# Nanobody variants against a response regulatory domain-containing protein

The target is a response regulatory domain-containing protein from Pseudomonadota.

Target sequence: MPSTTILVEDSSRIREVLVPSMEELGDMRVIAVAESASEAIVTLARHDAVWQVAVVDLFLREGSGLDVLRAVQHRQAWQRVVVLTNYATAEIRQRCLALGADAVFDKSTELDAFFALCQSYGSA

Starting nanobody (numbered sequentially, not by an antibody scheme): EVQLVESGGGLVQPGRSLTLSCAASGFAVDDALMGWYRQAPGKQRELVAAIFGSVKPYADSVKGRFTISRDNAKNSIYLQMNSLRPEDTALYYCAATIYSQFKRYWGQGTQVTVSS

Computed backbone of the complex, before any changes:
Amino acid sequence: MPSTTILVEDSSRIREVLVPSMEELGDMRVIAVAESASEAIVTLARHDAVWQVAVVDLFLREGSGLDVLRAVQHRQAWQRVVVLTNYATAEIRQRCLALGADAVFDKSTELDAFFALCQSYGSA
Amino acid sequence: EVQLVESGGGLVQPGRSLTLSCAASGFAVDDALMGWYRQAPGKQRELVAAIFGSVKPYADSVKGRFTISRDNAKNSIYLQMNSLRPEDTALYYCAATIYSQFKRYWGQGTQVTVSS
């Protein structure tokens, strides 16, 4: 069963490629997108009974993905939060994990690992 | 310049096999999401099989019959199609998604027709 997914990503160019890739490779169904931290927080709250995976970029047009992580730090056990971002340094990874992210991936170097993890959520 | 050249299509009888090939240039196939897609007349284009890192999804309709593979030395991907059925008749496309550019490239397609 594909994982019901909310994507937080402000670039339309990236979304145009990333959404199909998530659906083809990650066994995911993207039900909503958000382009800012405030929009993401509202969207995640609105779909709280439904979303199973939130894919969050840290560098957003307005606000920070870290604010999104804080907002969903306390969530249902079946809800996963995966950070997908540029510049995923060791410090940034540690910060995201401390805020309750289930995993952190670099968009430029770790997309294969990102898709593999997301696919495993659909089969678990 | 990114180029994808498909080959290996043709007319075959049901139950027979074909191998499709896609030769890539302008990028390394092991750095991209490589995939086979198909479009039958009047239908939407659909994913058949893809390979990216360790991930190899197949459409449910082809699982157990089709196998995607990658040869990095030849910078190519292949689709082995066994036990072909009339409903596999379609134009088959090779596609590459290059994430450093966030762009998907398409080949011209190769026709597969399964008919008695």

All structures and outcomes here are computed, and none comes from a measurement.

1. What does Y99K, in the binder's CDR3, do to the starting design, which serves as the first reference? Result: The design is predicted to bind more weakly. Tyr99 lies against the target's Val17, Ser21, Leu111 and Phe115 and forms a hydrogen bond with Ser21. With lysine, the binder cannot be placed reliably. A likely reason is that this mostly nonpolar helical surface suits an aromatic ring better than a flexible, charged chain.

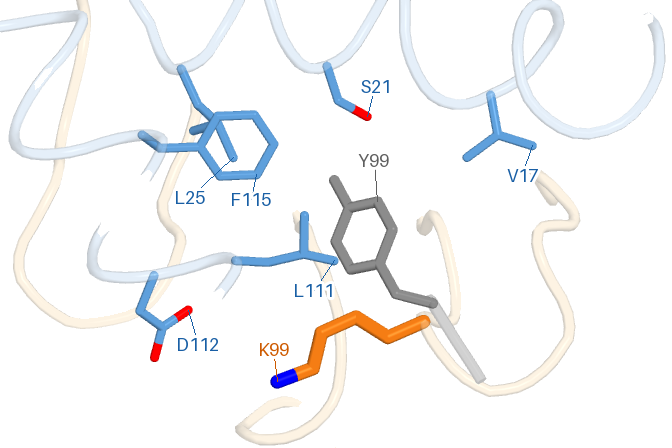
Y99K, with the old side chain in gray, the new one in orange, and target residues including Val17, Ser21, Leu111 and Phe115 in blue. Only one of the repeated predictions is pictured each time, with dashes for its possible hydrogen bonds; the text counts only contacts that most of the models share.

2. How does R104Y, further along CDR3, compare with the reference? Result: It scores far below. The binder's Arg104 forms a salt bridge with the target's Glu24, and the tyrosine design gives no dependable model of the complex. Tyrosine can donate a hydrogen bond but has no positive charge, so losing the ion pair is a plausible cause.

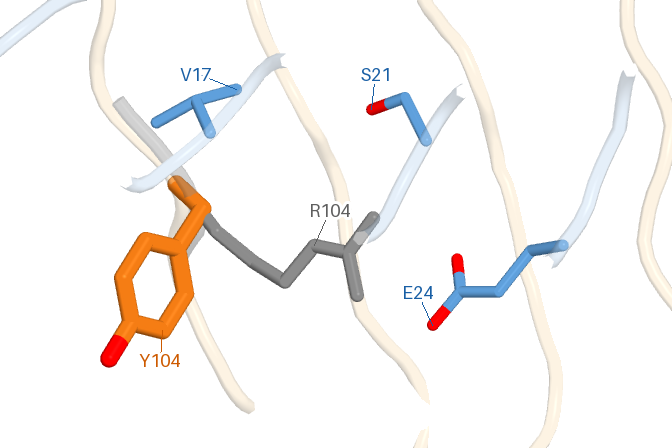
R104Y, laid onto the reference pose, with target residues Val17, Ser21 and Glu24.

3. What happens when F102E puts an acidic side chain into CDR3? Result: The replacement is predicted to be harmful. Phe102 rests on the target's Ile14, Val17 and Lys107, while the contacts of Glu102 are uncertain. Glutamate could in principle pair with Lys107, but covering the two hydrophobic residues appears to matter more.

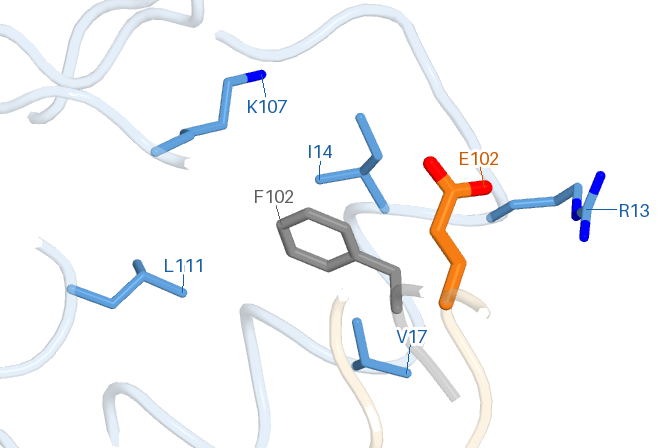
F102E beside target residues including Ile14, Val17 and Lys107.

4. What is the effect of R104K, which exchanges one basic binder residue for another? Result: This design is a poorer predicted binder than the reference. Lysine keeps the charge that Arg104 brings to the target's Glu24, though it is shorter and offers fewer hydrogen bonds. The modelled complex is too uncertain to show whether the salt bridge survives, so the contacts do not explain the decline.

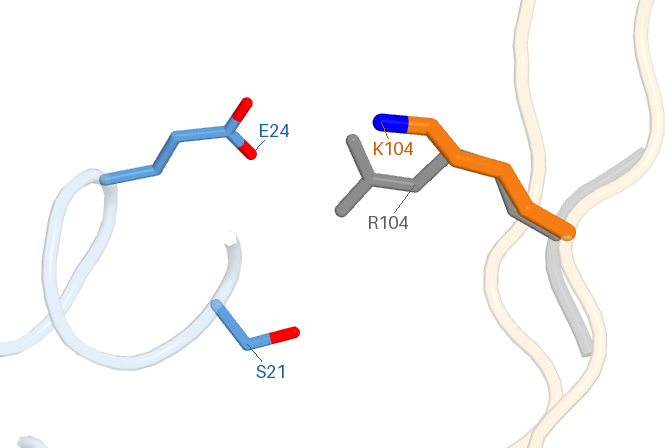
R104K with target residues Ser21 and Glu24.

5. How does the binder fare with F52N in CDR2? Result: It is expected to be a much weaker binder. Phe52 sits against the target's Leu25, Leu111, Asp112 and Phe115, spanning helical segments far apart in sequence. No reliable binding arrangement emerges with asparagine, which is probably too small and polar to cover this largely hydrophobic patch.

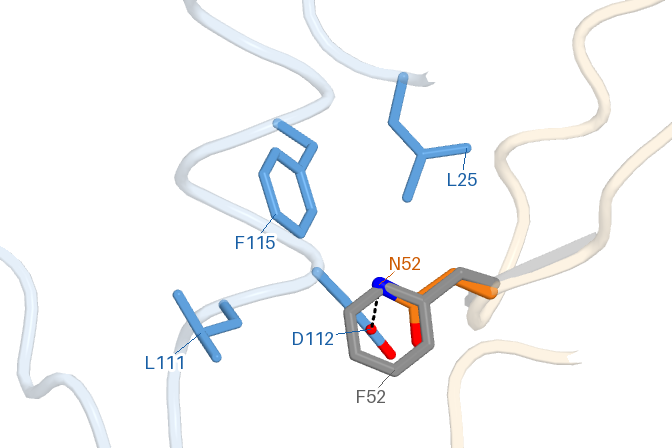
F52N among target residues Leu25, Leu111, Asp112 and Phe115.

6. What follows from R104G in the binder's CDR3? Result: The design scores far below the reference, which is still the starting sequence. Glycine has no side chain to take over the salt bridge to the target's Glu24, and the binder's placement becomes uncertain. Added backbone flexibility may contribute, but the missing charge is the feature it shares with tyrosine at this position.

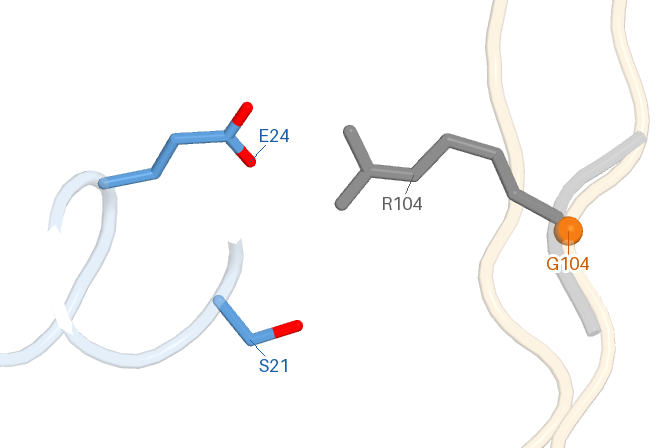
R104G, laid onto the reference pose, with target residues Ser21 and Glu24.

7. What does P57R, in CDR2, do to the prediction? Result: The design is predicted to bind more tightly and becomes the reference. Pro57 touches only the target's Leu25. Arg57 lies along Glu24, Leu25 and Asp27, donates hydrogen bonds to the backbone of Glu23 and Glu24, and forms a salt bridge with Asp27. A long, positive side chain seems well matched to this acidic stretch, where a helix gives way to a loop. Elsewhere, binder Leu33 now meets target Ser21, binder Thr97 meets target Val17, and binder Lys56 gains a backbone hydrogen bond to target Gln119.

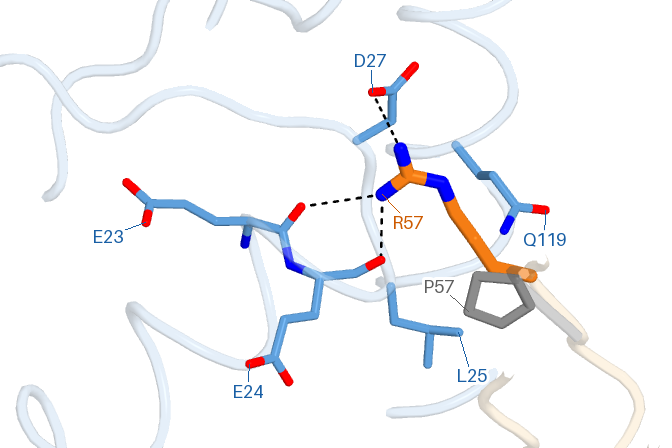
P57R with target residues Glu23, Glu24, Leu25, Asp27 and Gln119.

8. With Arg57 carried forward, what is the effect of L33D in CDR1? Result: The replacement is predicted to be very harmful. In the reference, Leu33 nestles against the target's Ser21 and Leu25, whereas the aspartate design has no trustworthy modelled fit. Burying a carboxylate beside a leucine is probably costly, and the target's nearby acidic residues may add repulsion.

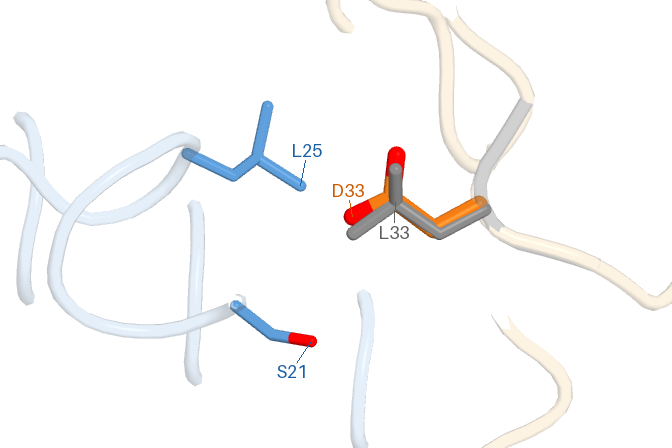
L33D, laid onto the reference pose, with target residues Ser21 and Leu25.

9. How does the binder respond to an aromatic ring from R104F? Result: It is a far poorer predicted binder. Arg104 still pairs with the target's Glu24 in the reference, and with phenylalanine the geometry of the complex is unclear. A nonpolar ring offers a carboxylate neither charge nor a hydrogen bond. As with tyrosine, bulk seems to be no substitute for the salt bridge.

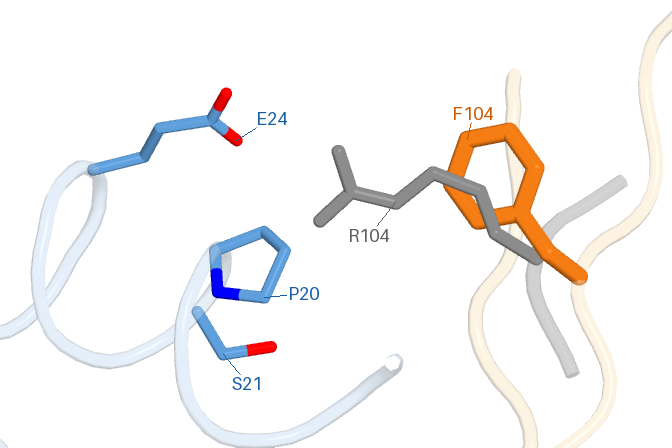
R104F near target residues Pro20, Ser21 and Glu24.

10. What happens with F52D in the binder's CDR2? Result: Binding is predicted to be much weaker. The ring that covers the target's Leu25, Leu111, Asp112 and Phe115 is gone, and new contacts cannot be assigned with confidence. Aspartate may repel Asp112, but neutral asparagine also does badly here, which points to lost hydrophobic contact as the shared cause.

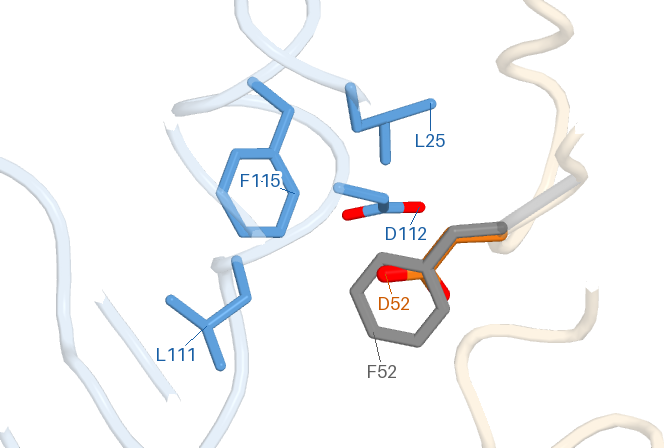
F52D among target residues Leu25, Leu111, Asp112 and Phe115.

11. How does F102W, an exchange of aromatic residues in CDR3, compare with the reference? Result: The design scores far above it and takes its place. In the outgoing reference, Phe102 touches the target's Arg13, Ile14 and Val17. Trp102 keeps Ile14 and Val17, leaves Arg13, and reaches Leu18 and Lys107. The larger ring probably fills this hydrophobic site more completely, in keeping with the poor showing of glutamate. The gain comes even though binder Thr97 loses contact with target Val17.

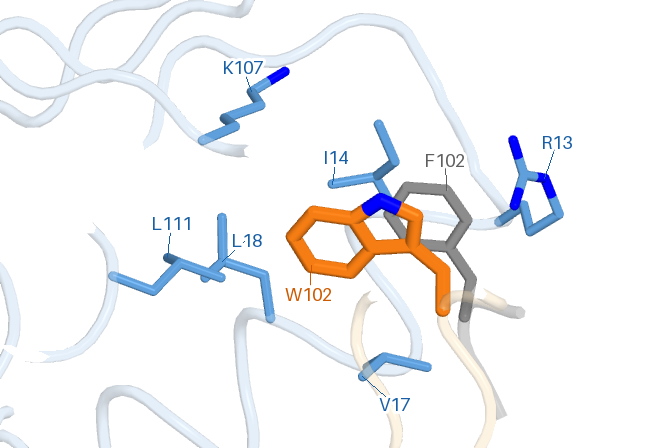
F102W with target residues including Arg13, Ile14, Val17, Leu18 and Lys107.

12. In a binder carrying Arg57 and Trp102, what does Y99F do? Result: The design is expected to be a stronger binder and is the new reference. Phe99 meets the same target residues as Tyr99, namely Val17, Ser21, Leu111 and Phe115, but has no hydroxyl for the hydrogen bond to Ser21. No added contact explains the gain. Perhaps that bond does not repay the cost of removing the hydroxyl from water. Read alongside Y99K, this suggests that the nonpolar ring is what counts.

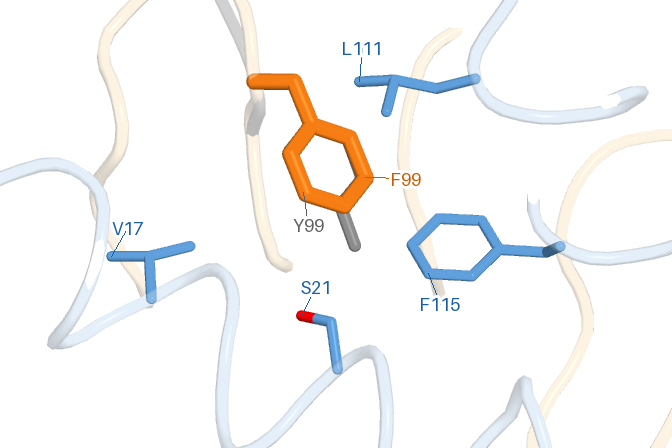
Y99F among target residues Val17, Ser21, Leu111 and Phe115.

13. With Phe99 also in place, what is the effect of R57K in CDR2? Result: The replacement is predicted to be harmless but brings no clear gain, so the reference keeps Arg57. Lys57 retains the salt bridge to the target's Asp27 and the contact with Leu25. It no longer lies against Glu24 or bonds to the backbone of Glu23 and Glu24. The charge pair therefore seems more important than those hydrogen bonds.

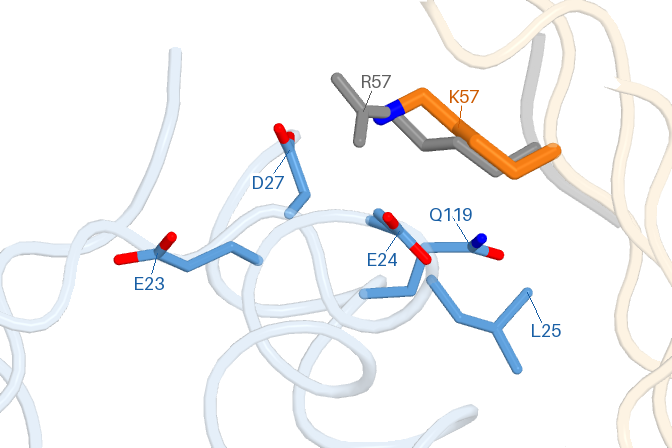
R57K with target residues Glu23, Glu24, Leu25, Asp27 and Gln119.

14. What comes of placing histidine in CDR3 through R104H? Result: The design is predicted to bind much more weakly. Where Arg104 forms its salt bridge with the target's Glu24, His104 makes no consistent contact with the target. Histidine is shorter and mostly uncharged near neutral pH, so it likely lacks both the reach and the charge for this pairing.

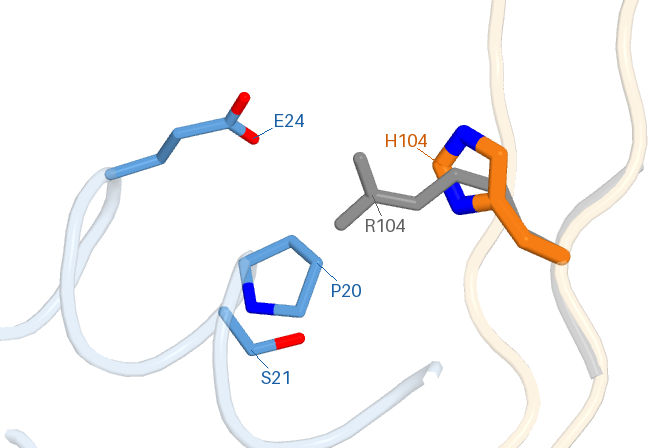
R104H near target residues Pro20, Ser21 and Glu24.

15. How does R104K fare when the binder carries Arg57, Phe99 and Trp102? Result: It scores about level with the reference, and Arg104 stays. Lys104 forms a salt bridge with the target's Glu24, just as arginine does. The same replacement is predicted to be harmful in design 4, so its effect depends on the rest of the binder. One reading is that a better fit elsewhere holds the shorter lysine in position.

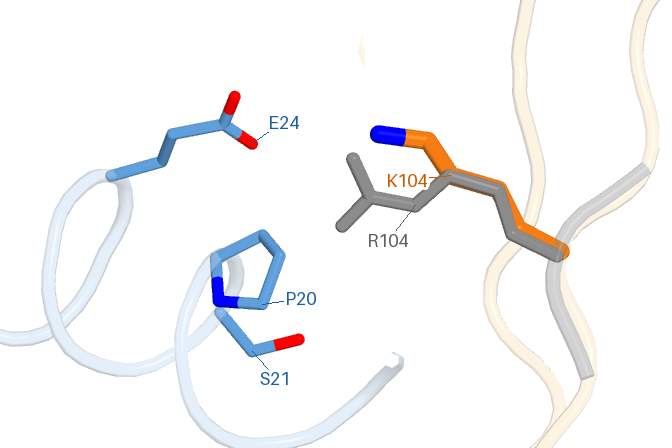
R104K near target residues Pro20, Ser21 and Glu24.

16. What does histidine do in CDR2, as R57H? Result: This design is expected to be a weaker binder than the reference. His57 still leans on the target's Glu24 and Leu25, but lacks arginine's backbone hydrogen bonds and its salt bridge to Asp27. Since lysine gives up those hydrogen bonds at no clear cost, the missing salt bridge is the likelier cause.

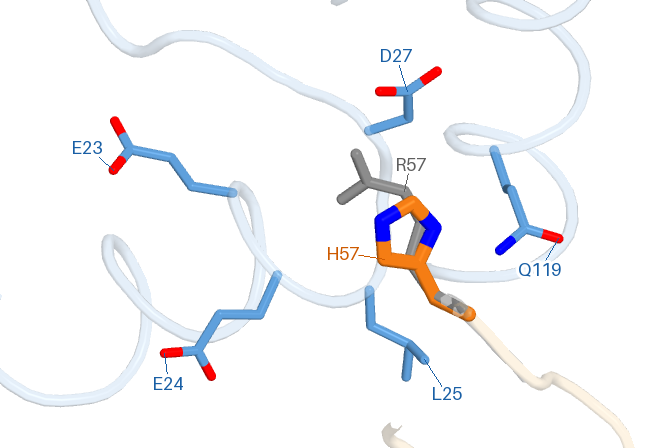
R57H with target residues Glu23, Glu24, Leu25, Asp27 and Gln119.

17. How does R57I, with its branched nonpolar side chain, compare with the reference? Result: It scores far below. The binder's Ile57 touches the target's Leu25 and Gln119 but makes none of arginine's links to Glu23, Glu24 or Asp27. Its neighbours are affected too: binder Val55 parts from target Leu25, and binder Lys56 loses its backbone hydrogen bond to target Gln119. This wider disturbance of CDR2 may explain why isoleucine costs more than histidine.

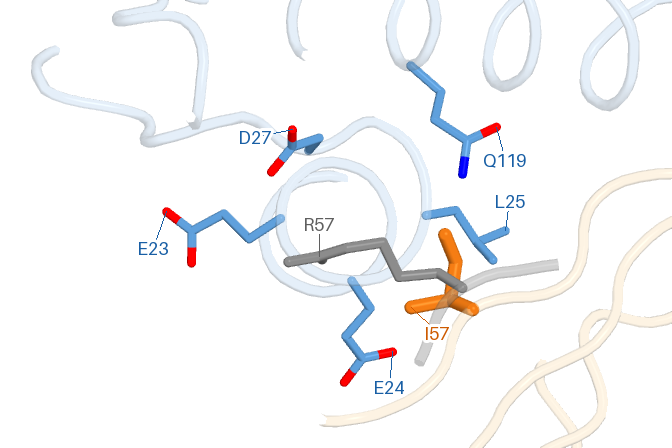
R57I with target residues Glu23, Glu24, Leu25, Asp27 and Gln119.

The best overall is design 12, which combines P57R, Y99F and F102W. It is a far better predicted binder than the starting design, and its interface is modelled with confidence.

Final sequence: EVQLVESGGGLVQPGRSLTLSCAASGFAVDDALMGWYRQAPGKQRELVAAIFGSVKRYADSVKGRFTISRDNAKNSIYLQMNSLRPEDTALYYCAATIFSQWKRYWGQGTQVTVSS

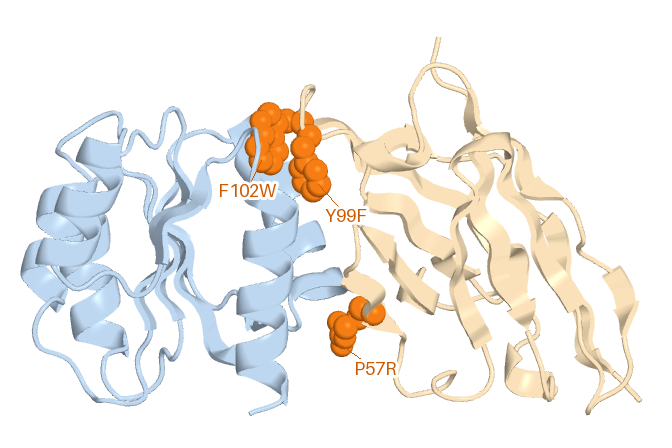
The whole final complex, with the target in pale blue, the binder in pale orange, and the side chains that differ from the start as orange spheres.

Against this target, the predictions favor aromatic rings on the hydrophobic helical surface and positive charges at the acidic stretch beside it. Binder Phe52 covers target Leu25, Leu111 and Phe115, while binder Phe99 covers target Val17, Ser21, Leu111 and Phe115 and is preferred to tyrosine. At binder position 102, tryptophan is strongly preferred to phenylalanine and spans target Ile14, Val17, Leu18 and Lys107. Binder Leu33 adds contact with target Ser21 and Leu25.

Long, basic side chains are favored at binder positions 57 and 104, where they pair with target Asp27 and Glu24, respectively. Arginine serves at both, and lysine does about as well at either one in the final design. The binder's Tyr37, Leu47, Val55 and Lys56 also touch the target, but their preferences are untested.

The predictions argue against charged or small polar residues in place of the hydrophobic ones, as with the binder's Asp33, Asn52, Asp52, Lys99 and Glu102. They also argue against giving up either positive charge, above all at binder position 104, where tyrosine, phenylalanine, glycine and histidine are each predicted to weaken binding greatly.